The target is a PqqD family protein from Eubacterium.

Target sequence: MKIKEGFVLRNMGGQAVVVSIGSASKVFNGMVKLNETGEYLWGKISDGASRNDLINSLLEKYDVDIELATKDVDNFITSLKTPGIIE

Starting nanobody (VHH), numbered sequentially along the chain: EVQLVESGGGVVQPGGSLRLSCAASGFTVSDYWMYWYRQAAGIERELIASIFDDGGIDYVDSVKGRFTISRDNSENTMYLQMNSLRAEDTGLYYCTATRFTGSGPVILNNGYWGQGTLVTVSS

Predicted structure:
Amino acid sequence: MKIKEGFVLRNMGGQAVVVSIGSASKVFNGMVKLNETGEYLWGKISDGASRNDLINSLLEKYDVDIELATKDVDNFITSLKTPGIIE
Amino acid sequence: EVQLVESGGGVVQPGGSLRLSCAASGFTVSDYWMYWYRQAAGIERELIASIFDDGGIDYVDSVKGRFTISRDNSENTMYLQMNSLRAEDTGLYYCTATRFTGSGPVILNNGYWGQGTLVTVSS
Repeated sequence: MKIKEGFVLRNMGGQAVVVSIGSASKVFNGMVKLNETGEYLWGKISDGASRNDLINSLLEKYDVDIELATKDVDNFITSLKTPGIIE
Repeated sequence: EVQLVESGGGVVQPGGSLRLSCAASGFTVSDYWMYWYRQAAGIERELIASIFDDGGIDYVDSVKGRFTISRDNSENTMYLQMNSLRAEDTGLYYCTATRFTGSGPVILNNGYWGQGTLVTVSS
């Protein structure tokens, strides 16, 4: 999966925020706020991570079980895929 | 009904100043993250200034030191004071507002947008 062109991560007031530039604003005209976990997963997707890569990344970084990690990754992916931010 | 109406655009010489207004109705400006974007002809829209619900402010480097974002809660209006204007500041200026509610790794909301106000910097 990959981030659609024109969605960029910025640090705004100490918060990780994804903003749309150019034609991406026609896809999604709002803002995305990411917490530390969300910023971590966003960085992995930017580097070409698969769904399984994201799950493994959470298991490595946090002390969570695979069921929770899978649910969190799938919710994260769905939240970004539905408005068209990732494909 | 939410509305954002920009005003204050116009024609100004290089080095001049303008103050843009973004009058909001249908919501309270202090509860929202509010932003100014600009779009020059043939160029993609860019975010230039932000004011957060806690009063924090952020600028892109190209306007830092020249532009000041503010809001007046009693007038329910956001402002952009633009000083030392340059030809490259020419463009259509939009205000937008987003409210984040909820928690978790990712929070998304659609933004409200105005129609834009035109700023032309030419001699």

Every structure and every effect on binding described here was predicted computationally, and none was measured.

## Mutant 1: Pro105Val and Asn110Ser

These two mutations in the binder's CDR3 were expected to hurt relative to the starting design. Pro105 had shared a backbone hydrogen bond with target Asn35, while Asn110 only grazed the target loop of Phe28, Asn29 and Gly30. The mutant could not be placed reliably on the target, so there were no new contacts to inspect, and neither change could be blamed individually.

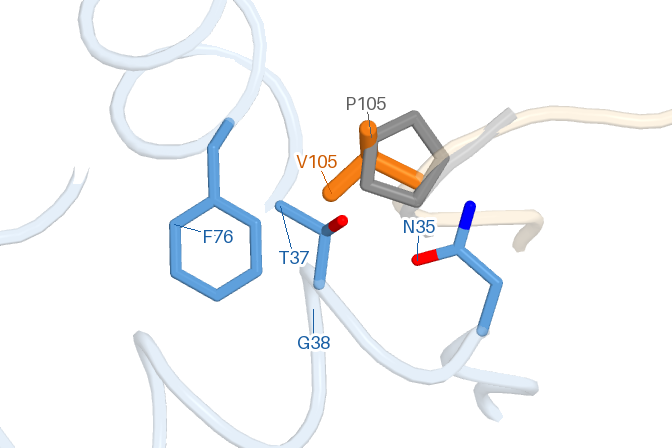
Pro105Val is shown with the old side chain in gray, the new one in orange, and target Asn35, Thr37, Gly38 and Phe76 in blue. The close-ups each come from a single predicted structure, whose polar contacts are dashed; the text counts only contacts that most of the models share.

## Mutant 2: Gly104Ala

The predicted effect of Gly104Ala, also in CDR3, was negative. The glycine backbone had hydrogen-bonded to target Asn35, and with alanine the binding mode became uncertain. Alanine has the same backbone groups, so the likely problem was a lack of room for its methyl group or the loss of a conformation that glycine adopts more easily.

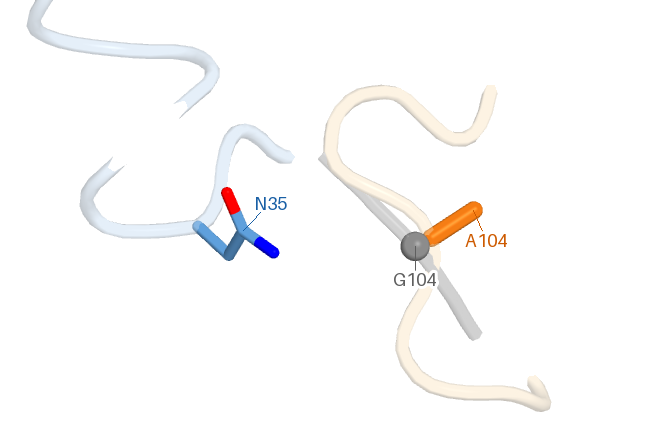
Gly104Ala is shown beside target Asn35.

## Mutant 3: Phe52Ser

Phe52Ser in CDR2 was predicted to be neutral and was not carried forward. The phenyl ring had rested against target Met12 and Gly13, whereas serine made no consistent contact. Losing so much nonpolar surface without a clear penalty suggested that the ring contributed little in this background.

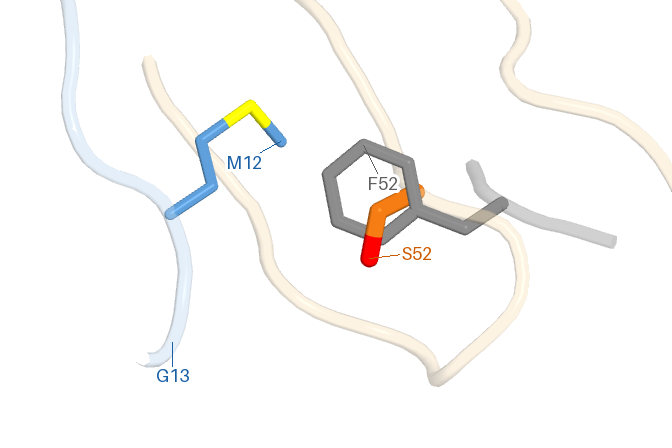
Phe52Ser is shown with target Met12 and Gly13.

## Mutant 4: Gly104Gln and Asn110Gln

With Gly104Gln and Asn110Gln together, the modelled interaction got weaker. No dependable complex emerged to show what became of the hydrogen bond from position 104 to target Asn35, or of the glancing contacts at 110. Since alanine alone had been unfavorable at 104, losing the glycine was a plausible cause, although Asn110Gln may have contributed.

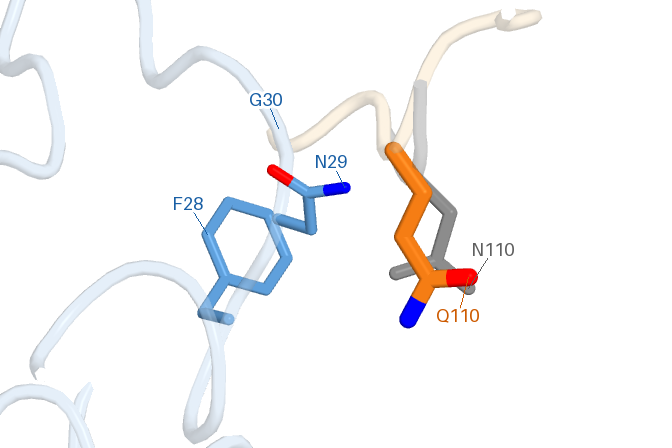
Asn110Gln is shown near target Phe28, Asn29 and Gly30.

## Mutant 5: Asp58Tyr

Asp58Tyr in CDR2 was predicted to be beneficial, and this mutant became the current lead. Aspartate had only brushed target Arg10, Asn11 and Met12, but tyrosine packed against Met12. Aromatic rings pair well with methionine's polarizable sulfur, while a carboxylate is costly to bury, which probably explained the gain. It came despite two lost contacts, between binder Phe52 and target Gly13 and between binder Leu108 and target Ser79.

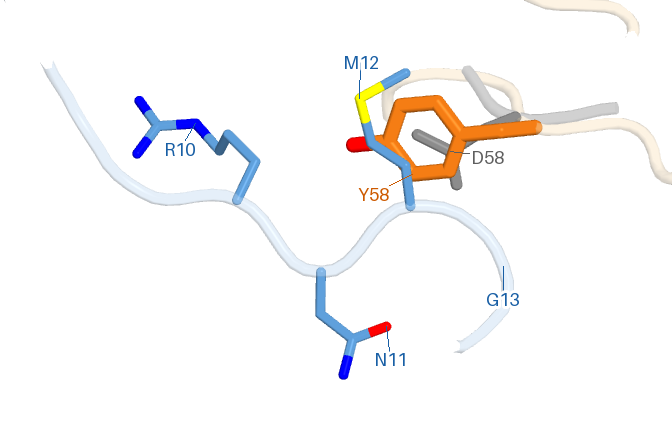
Asp58Tyr is shown alongside target Arg10, Asn11, Met12 and Gly13.

## Mutant 6: Pro105Val

Made alone on the Tyr58 lead, Pro105Val was predicted to be severely damaging. In that lead, the proline lay against target Thr37 and Phe76 as well as bonding to the backbone of Asn35. The valine mutant had no well-defined position on the target. Valine is similarly small and nonpolar, so the proline's shape and its restraint on the backbone seemed to matter more than hydrophobicity.

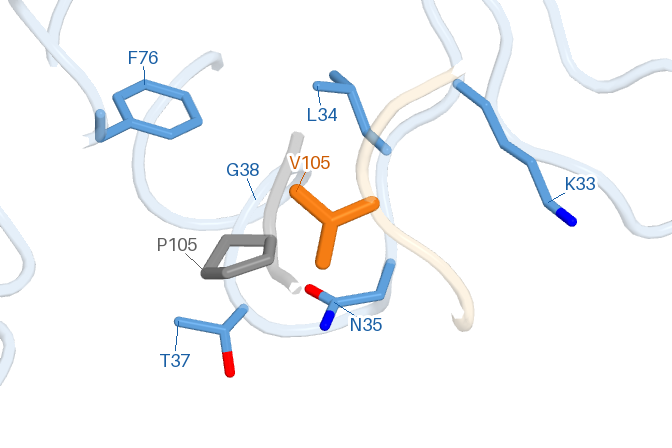
Pro105Val is laid onto the earlier design's pose, among target Lys33, Leu34, Asn35, Thr37, Gly38 and Phe76.

## Mutant 7: Pro105Val and Leu108Met

Combining Pro105Val with Leu108Met made the modelled interaction much weaker than the current lead's. Leu108 in CDR3 had made hydrophobic contact with target Phe28 and Val32, and the prediction was too uncertain to say whether methionine could do the same. Pro105Val had already caused a large drop by itself, so the pair revealed little about position 108.

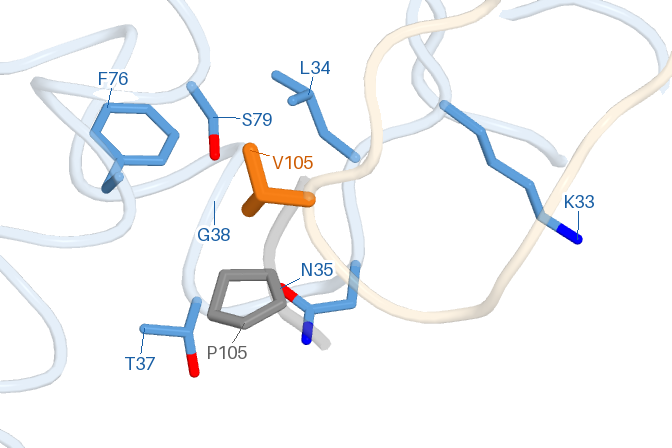
Pro105Val is shown with nearby target residues, including Asn35, Thr37, Phe76 and Ser79.

## Mutant 8: Ile107Phe

Ile107Phe in CDR3 was expected to hurt badly. Ile107 had paired through its backbone with Lys33 on a target strand, and no reliable arrangement was found with phenylalanine. A side chain can matter even when the contact runs through the main chain. Beta-branched isoleucine may have favored the extended shape needed for pairing, or the larger ring may not have fitted.

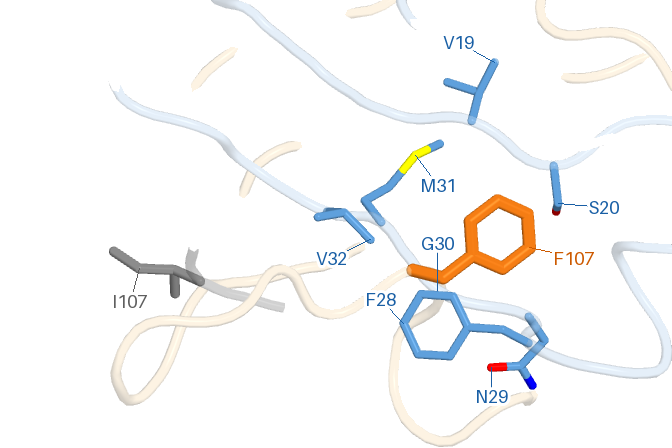
Ile107Phe is overlaid on the earlier design's pose, near target Val19, Ser20 and Phe28 through Val32.

## Mutant 9: Pro105Tyr

Pro105Tyr had a strongly negative predicted effect. An aromatic ring could in principle stack with target Phe76, which the proline had touched, but this mutant gave no convincing complex. As with valine, removing the proline's backbone constraint was a reasonable explanation, with extra bulk as a possible added burden.

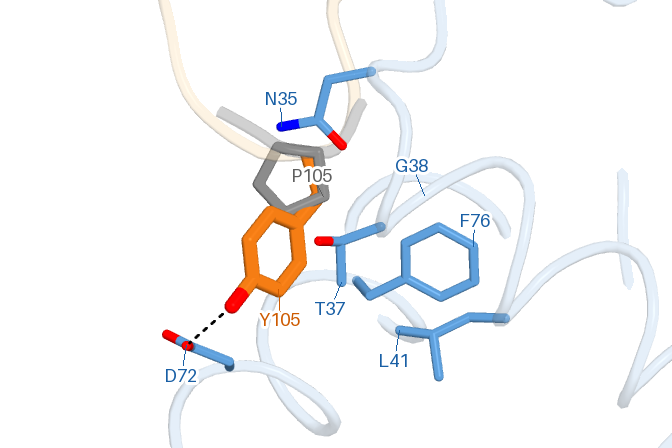
Pro105Tyr is shown with target Asn35, Thr37, Gly38, Leu41, Asp72 and Phe76.

## Mutant 10: Phe52Val and Tyr58Ile

The CDR2 pair Phe52Val and Tyr58Ile was predicted to be highly deleterious. Both rings had leaned on target Met12, and with two shorter, branched side chains the binder's placement became unreliable. The earlier tolerance of Phe52Ser pointed suspicion toward position 58, but that result came from a different background, and Tyr58Ile was not tested alone.

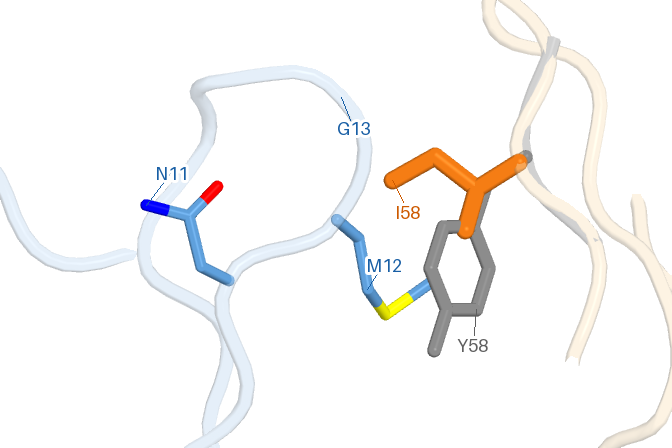
Tyr58Ile is superimposed on the earlier design's pose beside target Asn11, Met12 and Gly13.

## Mutant 11: Tyr35Phe and Asn109Asp

Tyr35Phe in CDR1 and Asn109Asp in CDR3 were predicted to be tolerated, with no clear gain, so the current lead was retained. Phe35 still touched target Met12 and Met31, suggesting that the hydroxyl was dispensable, and Asp109 kept the backbone hydrogen bond to Met31.

Elsewhere, binder Glu44 shifted from target Gly22 to Ile21, binder Leu108 picked up target Ser79 and Pro83, and binder Gly111 lost its backbone hydrogen bond to target Asn29. These changes may have been minor or may have offset one another.

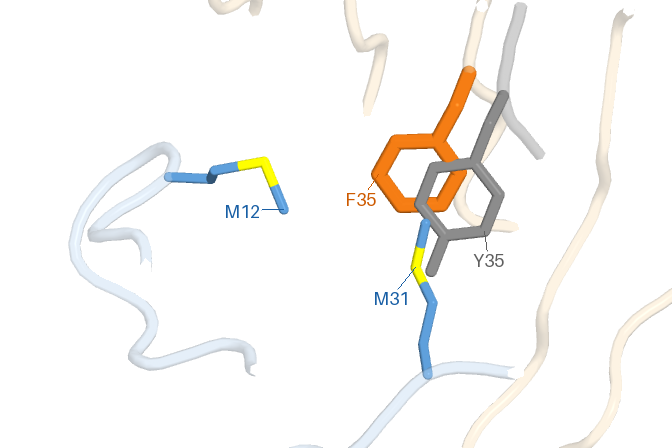
Tyr35Phe is shown with target Met12 and Met31.

## Mutant 12: Trp33Leu and Leu108Asn

The modelled interaction got far weaker with Trp33Leu and Leu108Asn. Trp33 in CDR1 had covered target Gln15, Val17 and Lys33, while Leu108 sat against target Phe28 and Val32. The mutant could not be positioned with confidence. Shrinking a broad ring and putting a polar amide against nonpolar residues could each have been costly, and their effects could not be separated.

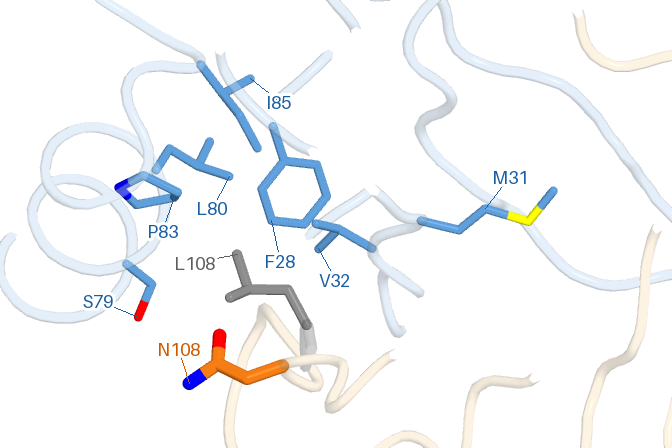
Leu108Asn is shown among target Phe28, Met31, Val32, Ser79, Leu80, Pro83 and Ile85.

## Mutant 13: Pro105Arg

Pro105Arg was predicted to be very damaging. It put a long, charged side chain where the compact ring had met target Thr37 and Phe76, and left the binding mode unresolved. With aliphatic, aromatic and charged replacements all faring poorly, the simplest inference was that proline itself helped shape the loop for its hydrogen bond to target Asn35.

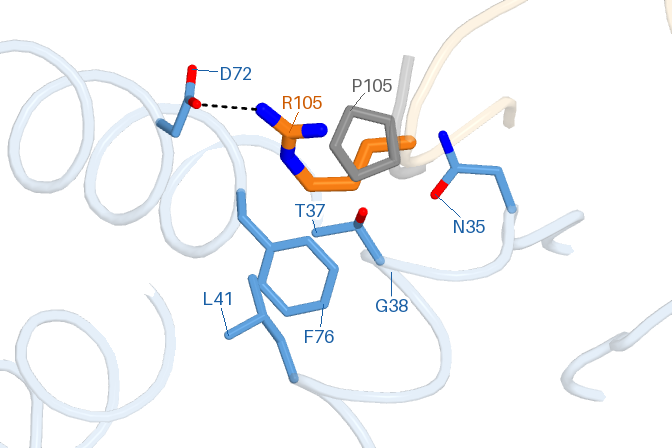
Pro105Arg is shown near target Asn35, Thr37, Gly38, Leu41, Asp72 and Phe76.

## Mutant 14: Gly104Ser

Gly104Ser was expected to hurt greatly. Serine offered a hydroxyl near target Asn35, the partner of the glycine backbone, but no trustworthy complex resulted. Together with the alanine and glutamine mutants, this suggested that the turn accommodated side chains poorly, whether polar or not.

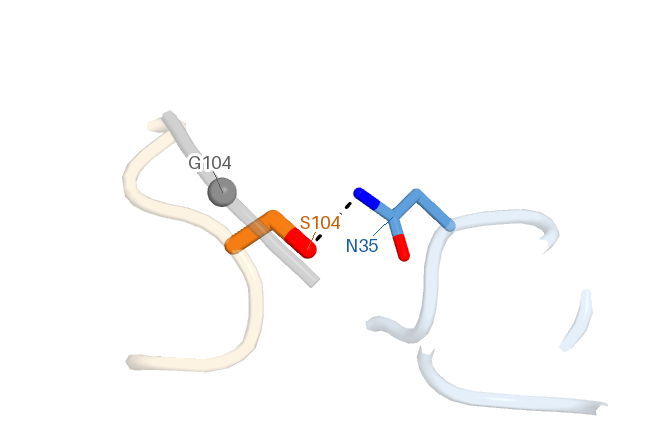
Gly104Ser is shown next to target Asn35.

## Mutant 15: Tyr58His and Thr98Ser

For Tyr58His with Thr98Ser, the predicted effect was strongly negative. Tyr58 had contacted target Met12, and Thr98 in CDR3 had contacted target Met31. The mutant's own contacts could not be established. Histidine is smaller and more polar than tyrosine, and serine lacks threonine's methyl group, so either mutation could have reduced nonpolar cover over a methionine.

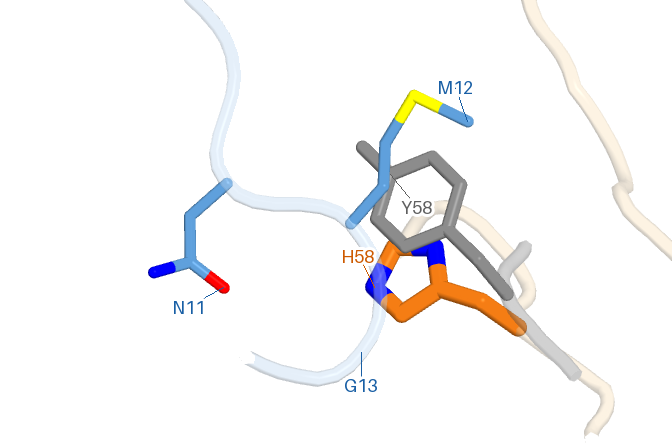
Tyr58His is shown with target Asn11, Met12 and Gly13.

## Mutant 16: Asn109Ser

Asn109Ser was predicted to be advantageous and joined Tyr58 in the current lead. Serine preserved the backbone hydrogen bond to target Met31, as aspartate had, so that bond did not explain the improvement. Binder Val106 and Leu108 both gained contact with Ser79 on a target helix. The smaller residue may have let CDR3 settle closer, though Leu108 had also reached Ser79 in mutant 11 without a net benefit.

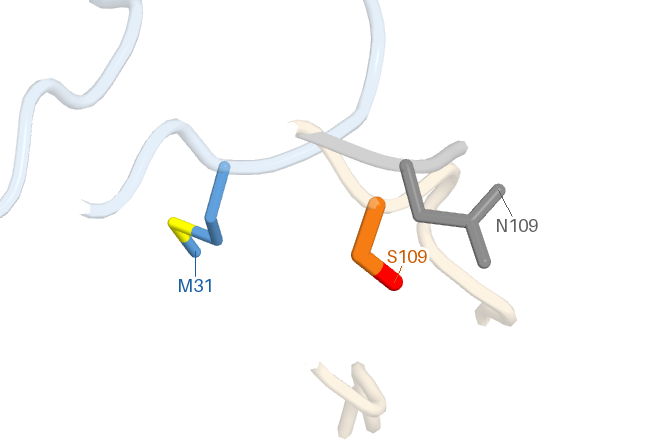
Asn109Ser is shown beside target Met31.

## Mutant 17: Tyr35Ile and Tyr58Trp

With Tyr35Ile and Tyr58Trp, the modelled interaction got much stronger, and both were kept. Ile35 maintained contact with target Met12 and Met31, while Trp58 reached across Met12 to Gly13. Binder Trp33 gained contact with target Met31 as framework Tyr37 lost it. Also in the framework, Glu44 moved from target Gly22 to Ile21, and Arg45 formed a hydrogen bond to the backbone of target Ser20.

A broader ring at 58 and a smaller side chain at 35 may have allowed a closer fit around the two methionines. Neither mutation was tested alone, so the credit belonged to the pair.

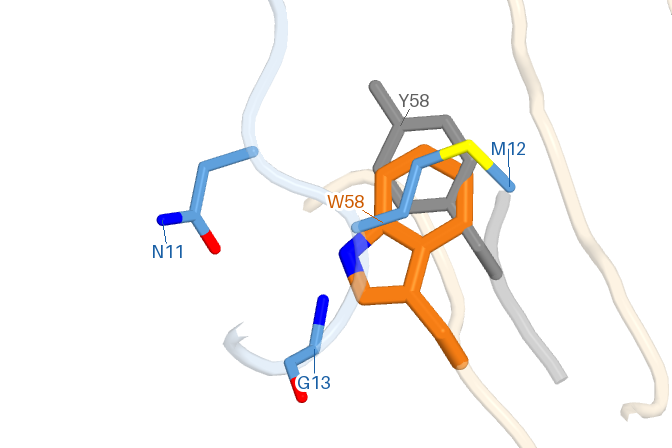
Tyr58Trp is shown with target Asn11, Met12 and Gly13.

## What the predictions favored

The best design overall was mutant 17, which carried Tyr35Ile, Asp58Trp and Asn109Ser relative to the start. Its interface was modelled with confidence, and its predicted interaction was far stronger than the starting nanobody's.

Its sequence: EVQLVESGGGVVQPGGSLRLSCAASGFTVSDYWMIWYRQAAGIERELIASIFDDGGIWYVDSVKGRFTISRDNSENTMYLQMNSLRAEDTGLYYCTATRFTGSGPVILSNGYWGQGTLVTVSS

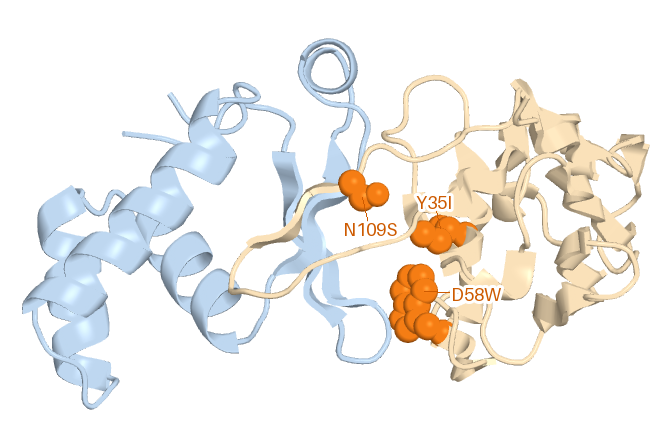
The whole final complex is shown with the target in pale blue, the binder in pale orange, and the side chains that differ from the start as orange spheres.

The predictions favored a CDR3 running alongside the target's strand, with backbone hydrogen bonds from binder Pro105, Ile107 and Ser109 to target Asn35, Lys33 and Met31, respectively. Glycine at 104, proline at 105 and isoleucine at 107 were preferred over every replacement tried, probably for their shape, and serine did best at 109. Nonpolar side chains flanked this pairing: binder Phe100 lay over target Met31 to Lys33, Val106 against Leu34, Phe76, Ser79 and Leu80, and Leu108 against Phe28, Val32, Ser79 and Pro83.

They also favored nonpolar cover around target Met12 and Met31. The best combination had a large aromatic at binder position 58, isoleucine at 35 and the original tryptophan at 33, while the ring at 52 appeared dispensable in the starting design. Framework residues completed the site, with Leu47 against target Arg10 and Met12, and Arg45 and Trp113 hydrogen-bonding to target Asn29.

On these predictions, the changes to avoid were adding a side chain at 104, replacing the proline at 105 and putting a bulky ring at 107. Smaller or more polar residues at 33, 58, 98 and 108 also looked risky, although that evidence came mostly from paired mutations.